Side-chain changes in a nanobody against a RelE/ParE family toxin

The target was a type II toxin-antitoxin system toxin of the RelE/ParE family from Saprospirales, possibly a single domain of it. Its site was mostly helical, mixing charged, aromatic and aliphatic side chains, with strand and loop residues alongside.

Target sequence: MALRLEWTERAIIHLEELLNYWEDRNASKTYSLKLYSWIQTALKLLSYYPKSGRKTDNKRLFKKTVKDYFIYYTFDTNTLTIIAIIDIRRDPEYLKKFENIKIRH

Starting nanobody: QVQLVESGGGLVQAGGSLRLSCAASGRTFSFYVTGWFRQAPGKERDIVAAISSDGSSTYYADSVKGRFTISRDNAKNTVYLQMNSLKPEDTAVYYCNAFSISRKSRRIDDSWGQGTQVTVSS

The two are predicted to dock like this:
């Protein structure tokens, strides 16, 4: 049974920023629409298989790779919460620090 | 809201093939991630295959890899599941699904067809 999807404000902002970045860079929506489609596909699959992502050092925080991005999320019995969407190419120390931050529900 | 109608189910002997179709109406199908799910008697509905809205990315459950192929034709608002080398374990009701998250409102559209029965006899 699929988990209900919820978004943090941070994740919503991240999504809009990454989509706008590609639209501005390419002067076109072609790639941003593809990327959004890939993100939606990943989220649908995660709603059925929330453990299919990788665990981070934070036991409650998982991540899933979609193209050049990590989708960070948590879940419980009923809900999958999208926490952040972060470019994989960020400074590795930034990613490590993010993954070690305690995530409060 | 997209409306989905499956077709192509039926009775087939083990080793045989079927092609399922799912026709969409009401909204442009090209906005949706689509997929096929199945529910055998006494079991929960589970994913079989999924395809991104532009067709560039696919997913298959391990139990069907190499035997089933998902495809889509956005001009015809249709998604397909080609099922080859069918086994009795594939017997289930197969459901078409369309999934979209509105970029502006974040509203989720998670629409399902009525299902089509596939029965594989030994």
């Amino acid at each position: 049974m699929a988990l209900r999807l919820e978004w943090t404000e941070r994740a919503i902002i991240h999504l809009e920023e990454l989509l706008n970045y590609w639209e501005d860079r390419n002067a076109s929506k072609t790639y941003s629409l593809k990327l959004y489609s890939w993100i939606q596909t990943a989220l649908k699959l995660l709603s059925y298989y929330p453990k299919s992502g990788r665990k981070t050092d934070n036991k409650r925080l998982f991540k899933k790779t979609v193209k050049d991005y990590f989708i960070y999320y948590t879940f419980d019995t009923n809900t999958l919460t999208i926490i952040a969407i972060i470019d994989i190419r960020r400074d590795p120390e930034y990613l490590k620090k993010f993954e070690n931050i305690k995530i409060r529900h | 809201q997209v409306q989905l109608v499956e077709s192509g189910g039926g009775l087939v002997q083990a080793g045989g093939s079927l092609r399922l179709s799912c026709a969409a109406s009401g909204r442009t199908f090209s906005f949706y991630v689509t997929g096929w799910f199945r529910q055998a008697p006494g079991k929960e509905r589970d994913i079989v295959a999924a395809i991104s809205s532009d067709g560039s990315s696919t997913y298959y459950a391990d139990s069907v890899k190499g035997r089933f192929t998902i495809s889509r034709d956005n001009a015809k608002n249709t998604v397909y599941l080609q099922m080859n080398s069918l086994k009795p374990e594939d017997t289930a009701v197969y459901y078409c699904n369309a999934f979209s998250i509105s970029r502006k409102s974040r509203r989720i559209d998670d629409s399902w067809g009525q299902g089509t029965q596939v029965t594989v006899s030994s």

Numbering runs sequentially along each chain, without an antibody scheme. All structures and binding outcomes here were computed predictions, never measurements.

At the start, the nanobody's CDR3 reached from target L5 to the helix carrying E16 and across to K44. CDR2 met target S37, W38 and L45, CDR1 touched target Q40 and T41, and the framework lay against target Y48 and Y49. Each trial made one change to the best design so far and was compared with it.

Trial 1, R103F in CDR3, lowered predicted affinity. The arginine had formed salt bridges with target E16 and E23, hydrogen bonded to N20 and rested against L19 and Y36. Phenylalanine touched target L15, E16, L19 and Y36 in a shifted pose, but its packing apparently could not replace the polar bonds.

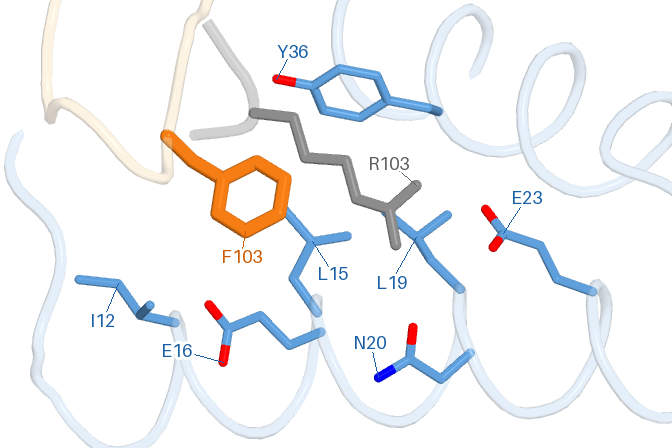
R103F near target E16, N20 and E23, with the old side chain gray, the new one orange and target residues blue. Throughout, dashed lines are the polar contacts of just the one model drawn; the text counts only contacts that most of the models share.

In trial 2, R103V also weakened the modelled interaction. Valine reached only target L15 and Y36, again leaving the glutamates without this positive partner. A new contact between binder Y59 and target Y49 did not make up the difference.

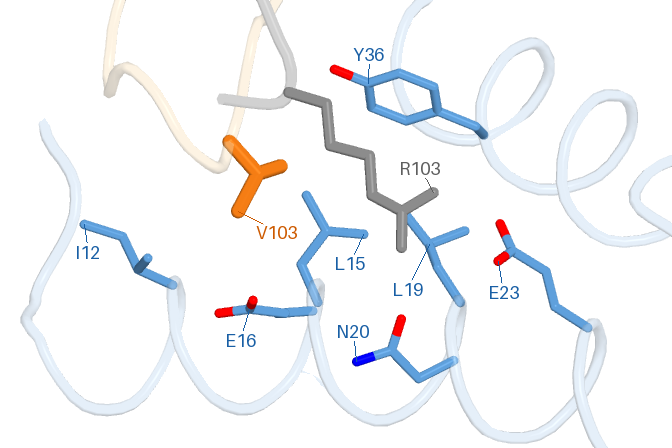
R103V with target L15, E16, E23 and Y36.

Trial 3 made the CDR3 change I108F, and predicted affinity fell. Isoleucine had leaned on target L5, whereas the ring met W7 and I12. The pose moved, and binder I101 also reached target I12. The larger side chain may have been hard to fit without displacing the loop.

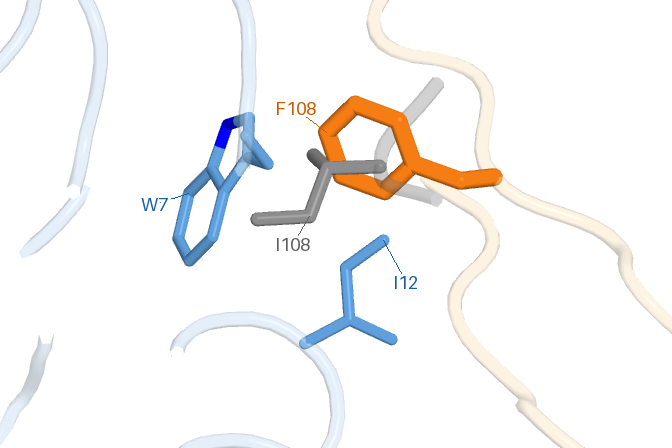
I108F near target W7 and I12, with the old binder overlaid on the new pose.

With D54Y in CDR2, trial 4 gave a much weaker modelled interaction. Aspartate had only grazed target K34, S37 and W38, and tyrosine found no lasting partner, although binder R106 gained a salt bridge to target E9. Such light original contacts hardly explain the loss, but a small acid may have suited the nearby lysine.

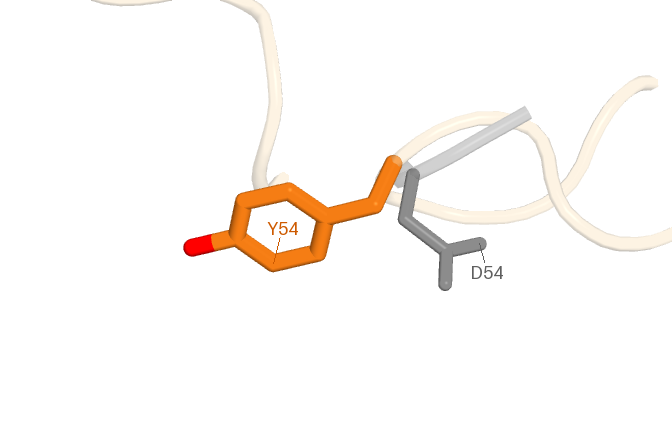
D54Y, with the old binder overlaid on the new pose and no target residue near enough to draw.

Predicted affinity dropped sharply in trial 5 with Y59K, also in CDR2. The tyrosine had covered target L45, while the lysine variant could not be placed reliably on the target. A flexible, charged side chain was plausibly a poor cover for leucine, though the uncertain structure left that unconfirmed.

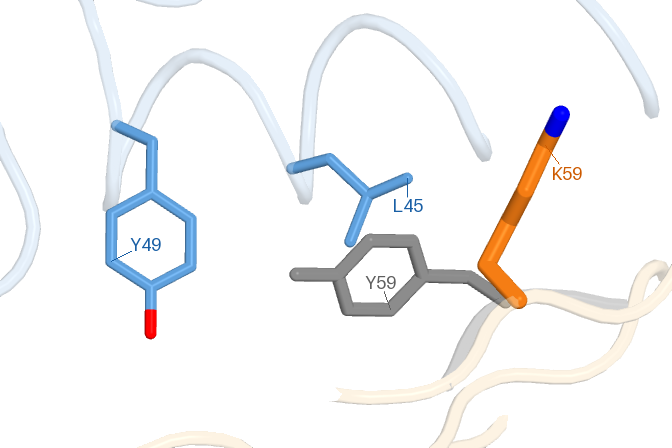
Y59K near target L45 and Y49, with the variant overlaid on the earlier pose.

Trial 6, I108V, raised predicted affinity greatly and became the best design so far. One carbon shorter, valine only brushed target L5, while over in CDR2, binder D54 settled against target K34. Together with the phenylalanine result, this suggested that less bulk let the nanobody seat better, although the contacts alone did not explain so large a gain.

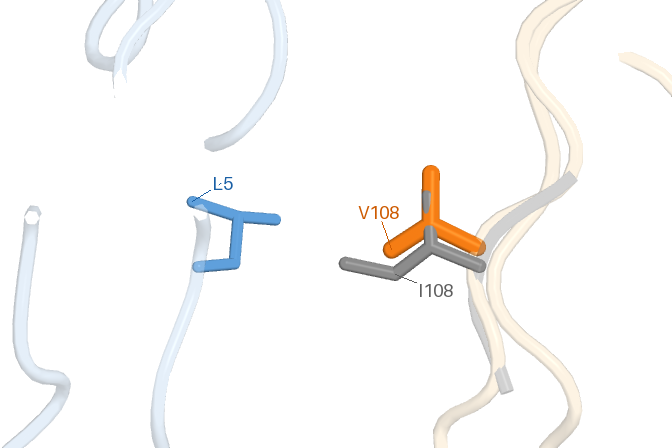
I108V beside target L5.

In trial 7, I101V in CDR3 made the modelled interaction far weaker. Valine kept the backbone hydrogen bonds to target Y36 and Q40 and the contact with L5, but lost isoleucine's packing against Q40. Binder F99 gained target L43, and binder V108 closed on target L5. The extra carbon here probably filled space that its neighbours could not.

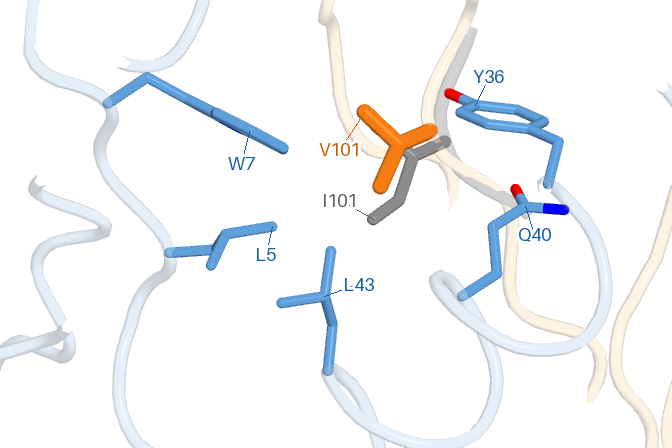
I101V with target L5, Y36, Q40 and L43.

Trial 8, S52N in CDR2, left predicted affinity about the same and was not kept. Both side chains merely skimmed target S37, W38 and T41. Binder D54 lost its packing on target K34, and binder S56 its hydrogen bond to target W38, suggesting that neither was essential in this design.

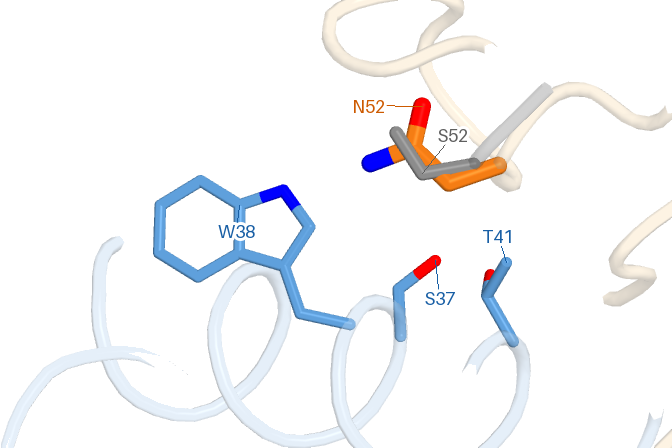
S52N near target S37, W38 and T41.

The modelled interaction weakened in trial 9 with R106G in CDR3. Arginine had lain against target W7 and I12, and glycine offered only a backbone hydrogen bond to W7. Binder F99 and V108 gained target L5 and the binder R103 backbone bonded to target Y36, while binder D54 left target K34. Arginine's long carbon stem likely served as useful hydrophobic cover.

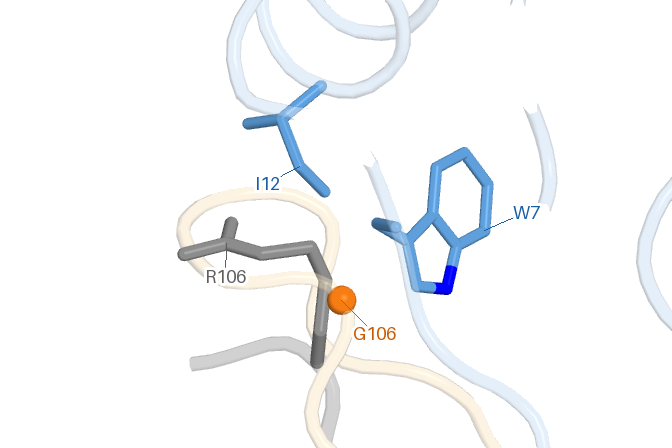
R106G with target W7 and I12.

Trial 10 introduced S56R in CDR2, and predicted affinity was much lower. Serine's hydrogen bond to target W38 disappeared, arginine made no consistent contact, and the nanobody bound in a different pose. There may have been too little room for a long, charged side chain.

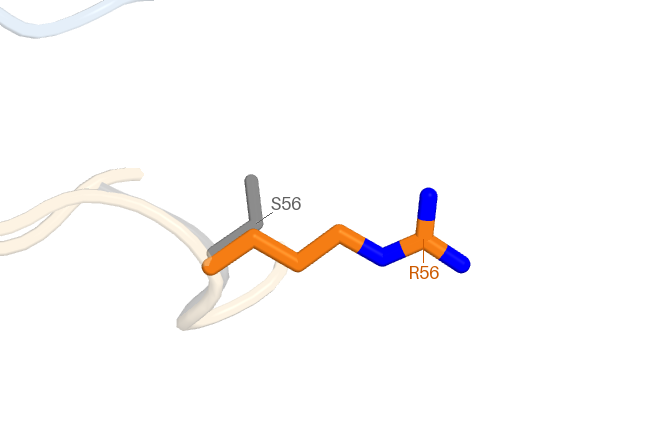
S56R, with the old binder overlaid on the new pose and no target residue within drawing range.

R103S, in trial 11, weakened the modelled interaction greatly. Arginine had sat near the like charge of target K29, but it had also bonded to E16, E23 and N20 and touched L19. Serine scarcely reached target I12 and E16. The pose shifted, and binder S53 and D54 lost their hold on target S37 and K34. Giving up both charge and packing probably accounted for the larger penalty.

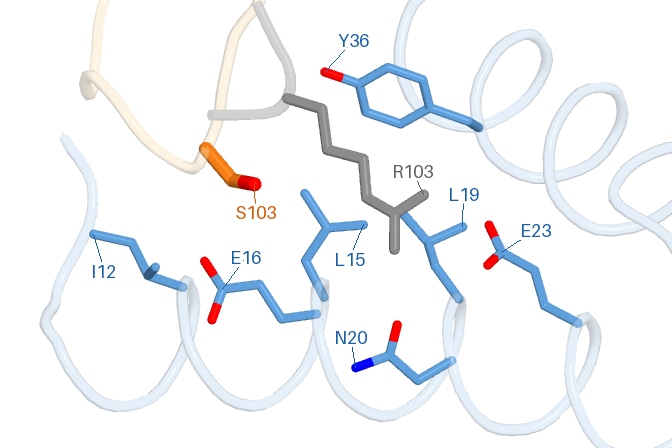
R103S with target I12, E16, L19, N20 and E23.

Trial 12, F99S in CDR3, gave far lower predicted affinity. The ring had packed against target Q40 and K44. Serine hydrogen bonded to K44 instead, and binder Y59 gained target Y49. Glutamine and lysine have nonpolar stretches beneath their polar tips, and covering those seemed to matter more than adding a hydrogen bond.

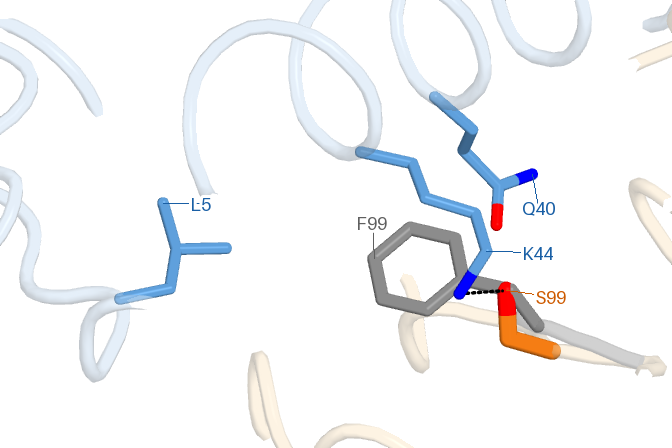
F99S with target L5, Q40 and K44.

For trial 13, V33Q in CDR1 brought predicted affinity down. Valine had nestled against target Q40 and T41, but glutamine met target L33 in a different pose. A longer, polar side chain probably did not fit the original spot.

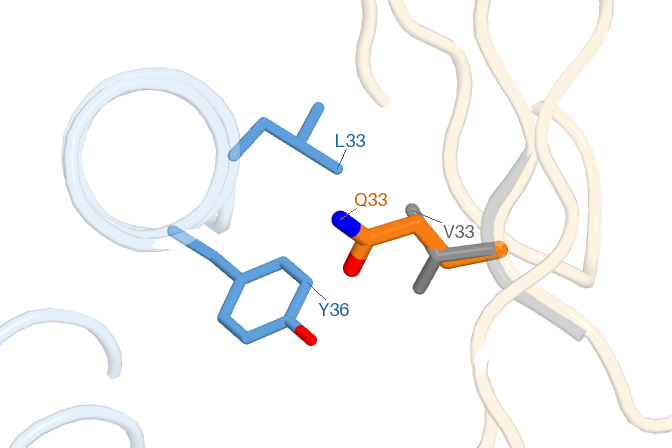
V33Q near target L33 and Y36, with the old binder overlaid on the new pose.

Trial 14 was D54T, and the modelled interaction became much weaker. In this design aspartate both packed against target K34 and formed a salt bridge with it. Threonine held no stable contact, and the pose changed. Since a small neutral residue and a large one both fared badly, the carboxylate looked more important than size.

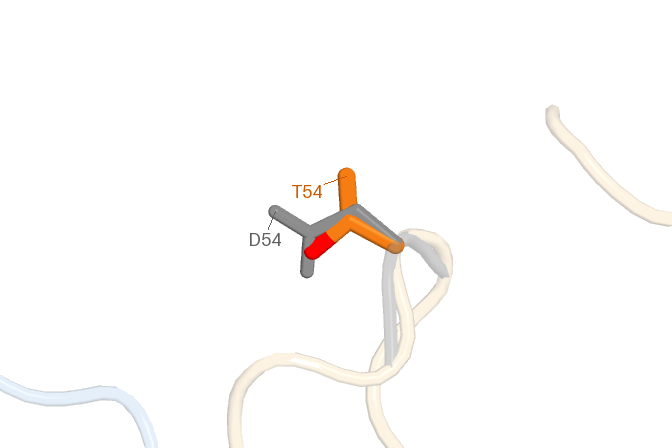
D54T, with the old binder overlaid on the new pose and no target residue close enough to show.

In trial 15, S56G strengthened the modelled interaction and joined I108V in the best design so far. Glycine gave up serine's hydrogen bond to target W38, but binder D54 took over that bond and binder S52 came against target S37. Removing the side chain may have let CDR2 settle closer, consistent with arginine's poor showing here.

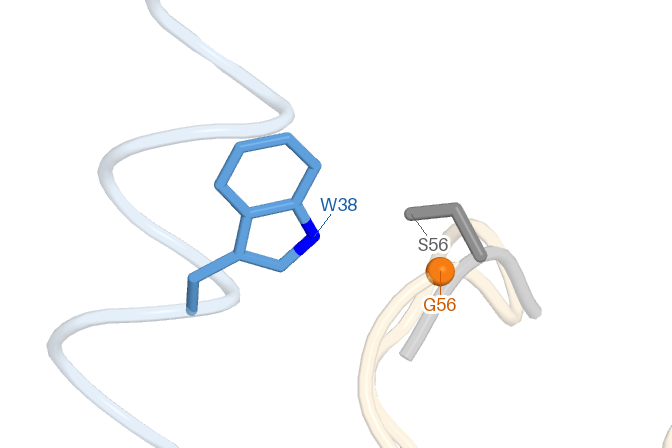
S56G beside target W38.

Predicted affinity fell steeply with S53R in trial 16. This CDR2 serine had hydrogen bonded to target S37 through both backbone and side chain. Arginine kept no dependable contact and the nanobody adopted another pose, suggesting that the close pairing needed a small residue.

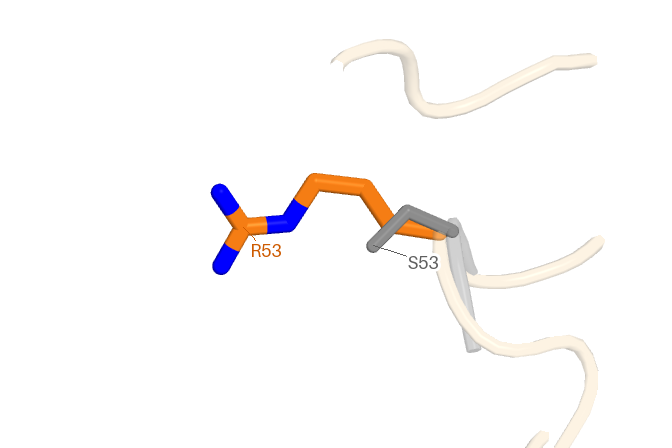
S53R, with the old binder overlaid on the new pose and no target residue near enough to appear.

Trial 17, R103Y, produced a weaker modelled interaction. Tyrosine spread over target I12, L15, E16, L19 and Y36 but lacked arginine's bonds to E16, E23 and N20. Binder K104 picked up a salt bridge to target E16, binder I47 reached target L45, and binder I101 replaced R106 against target W7. Even broad packing appeared unable to match the well-placed charge.

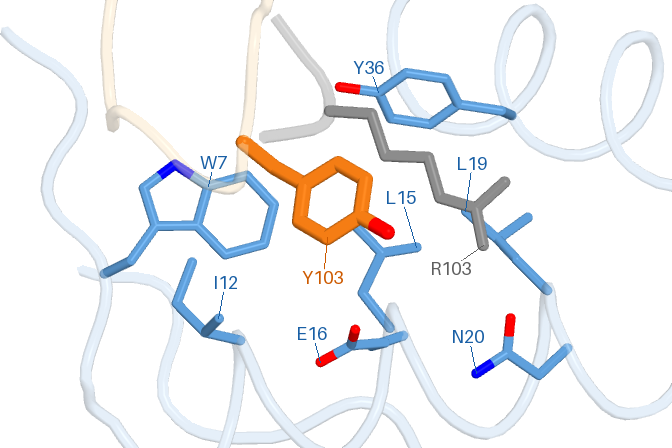
R103Y with target I12, L15, E16, L19, N20 and Y36.

Trial 18 repeated S52N, now alongside G56, and predicted affinity was lower. Serine had rested against target S37. Asparagine leaned on target W38 instead, and binder D54 lost its hydrogen bond to that tryptophan. A change tolerated earlier seemed to interfere once CDR2 had rearranged its contacts.

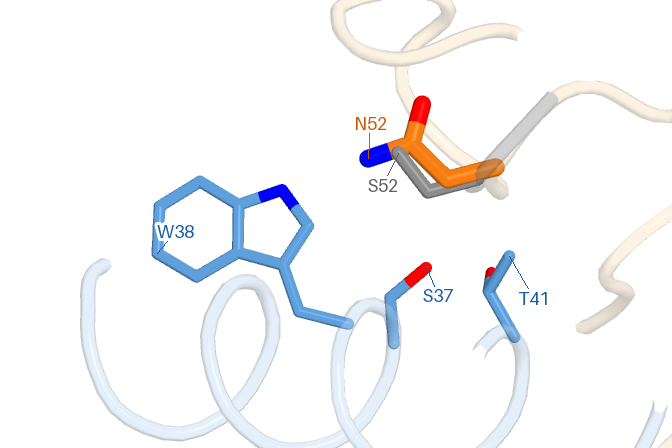
S52N with target S37, W38 and T41.

The best design overall carried I108V and S56G, with a confidently modelled interface and much higher predicted affinity than the start.

Final nanobody: QVQLVESGGGLVQAGGSLRLSCAASGRTFSFYVTGWFRQAPGKERDIVAAISSDGGSTYYADSVKGRFTISRDNAKNTVYLQMNSLKPEDTAVYYCNAFSISRKSRRVDDSWGQGTQVTVSS

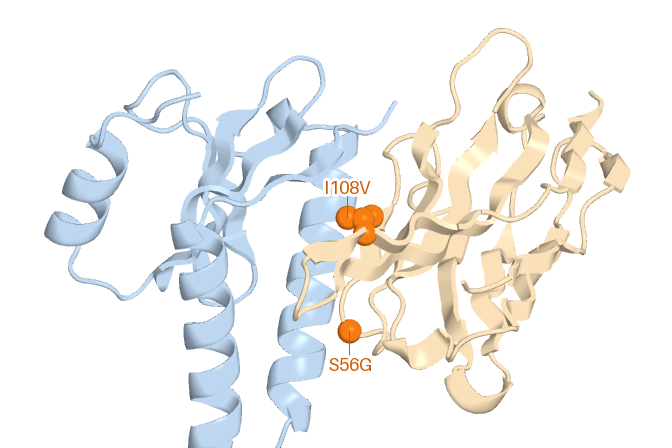
The final complex, with the target pale blue, the binder pale orange and side chains differing from the start as orange spheres.

For this target, the predictions favored arginine at binder position 103, facing target E16, N20 and E23. They favored hydrophobic cover from binder V33, F99 and I101 around target Q40, binder Y59 over target L45, and the stem of binder R106 over target W7 and I12. In CDR2 they preferred serines at 52 and 53 beside target S37, and aspartate at 54 for target K34 and W38. Binder N97 and D110 bonded to target K44, and framework F37, D46 and I47 met target Y48 or Y49, though these positions were never varied.

The models argued against added bulk at binder 53, 56 and 108, neutral replacements at 54 and 103, lysine at 59, and trimming 99, 101 or 106. Smaller side chains raised predicted affinity only at the edges of the contact, with glycine at 56 and valine at 108.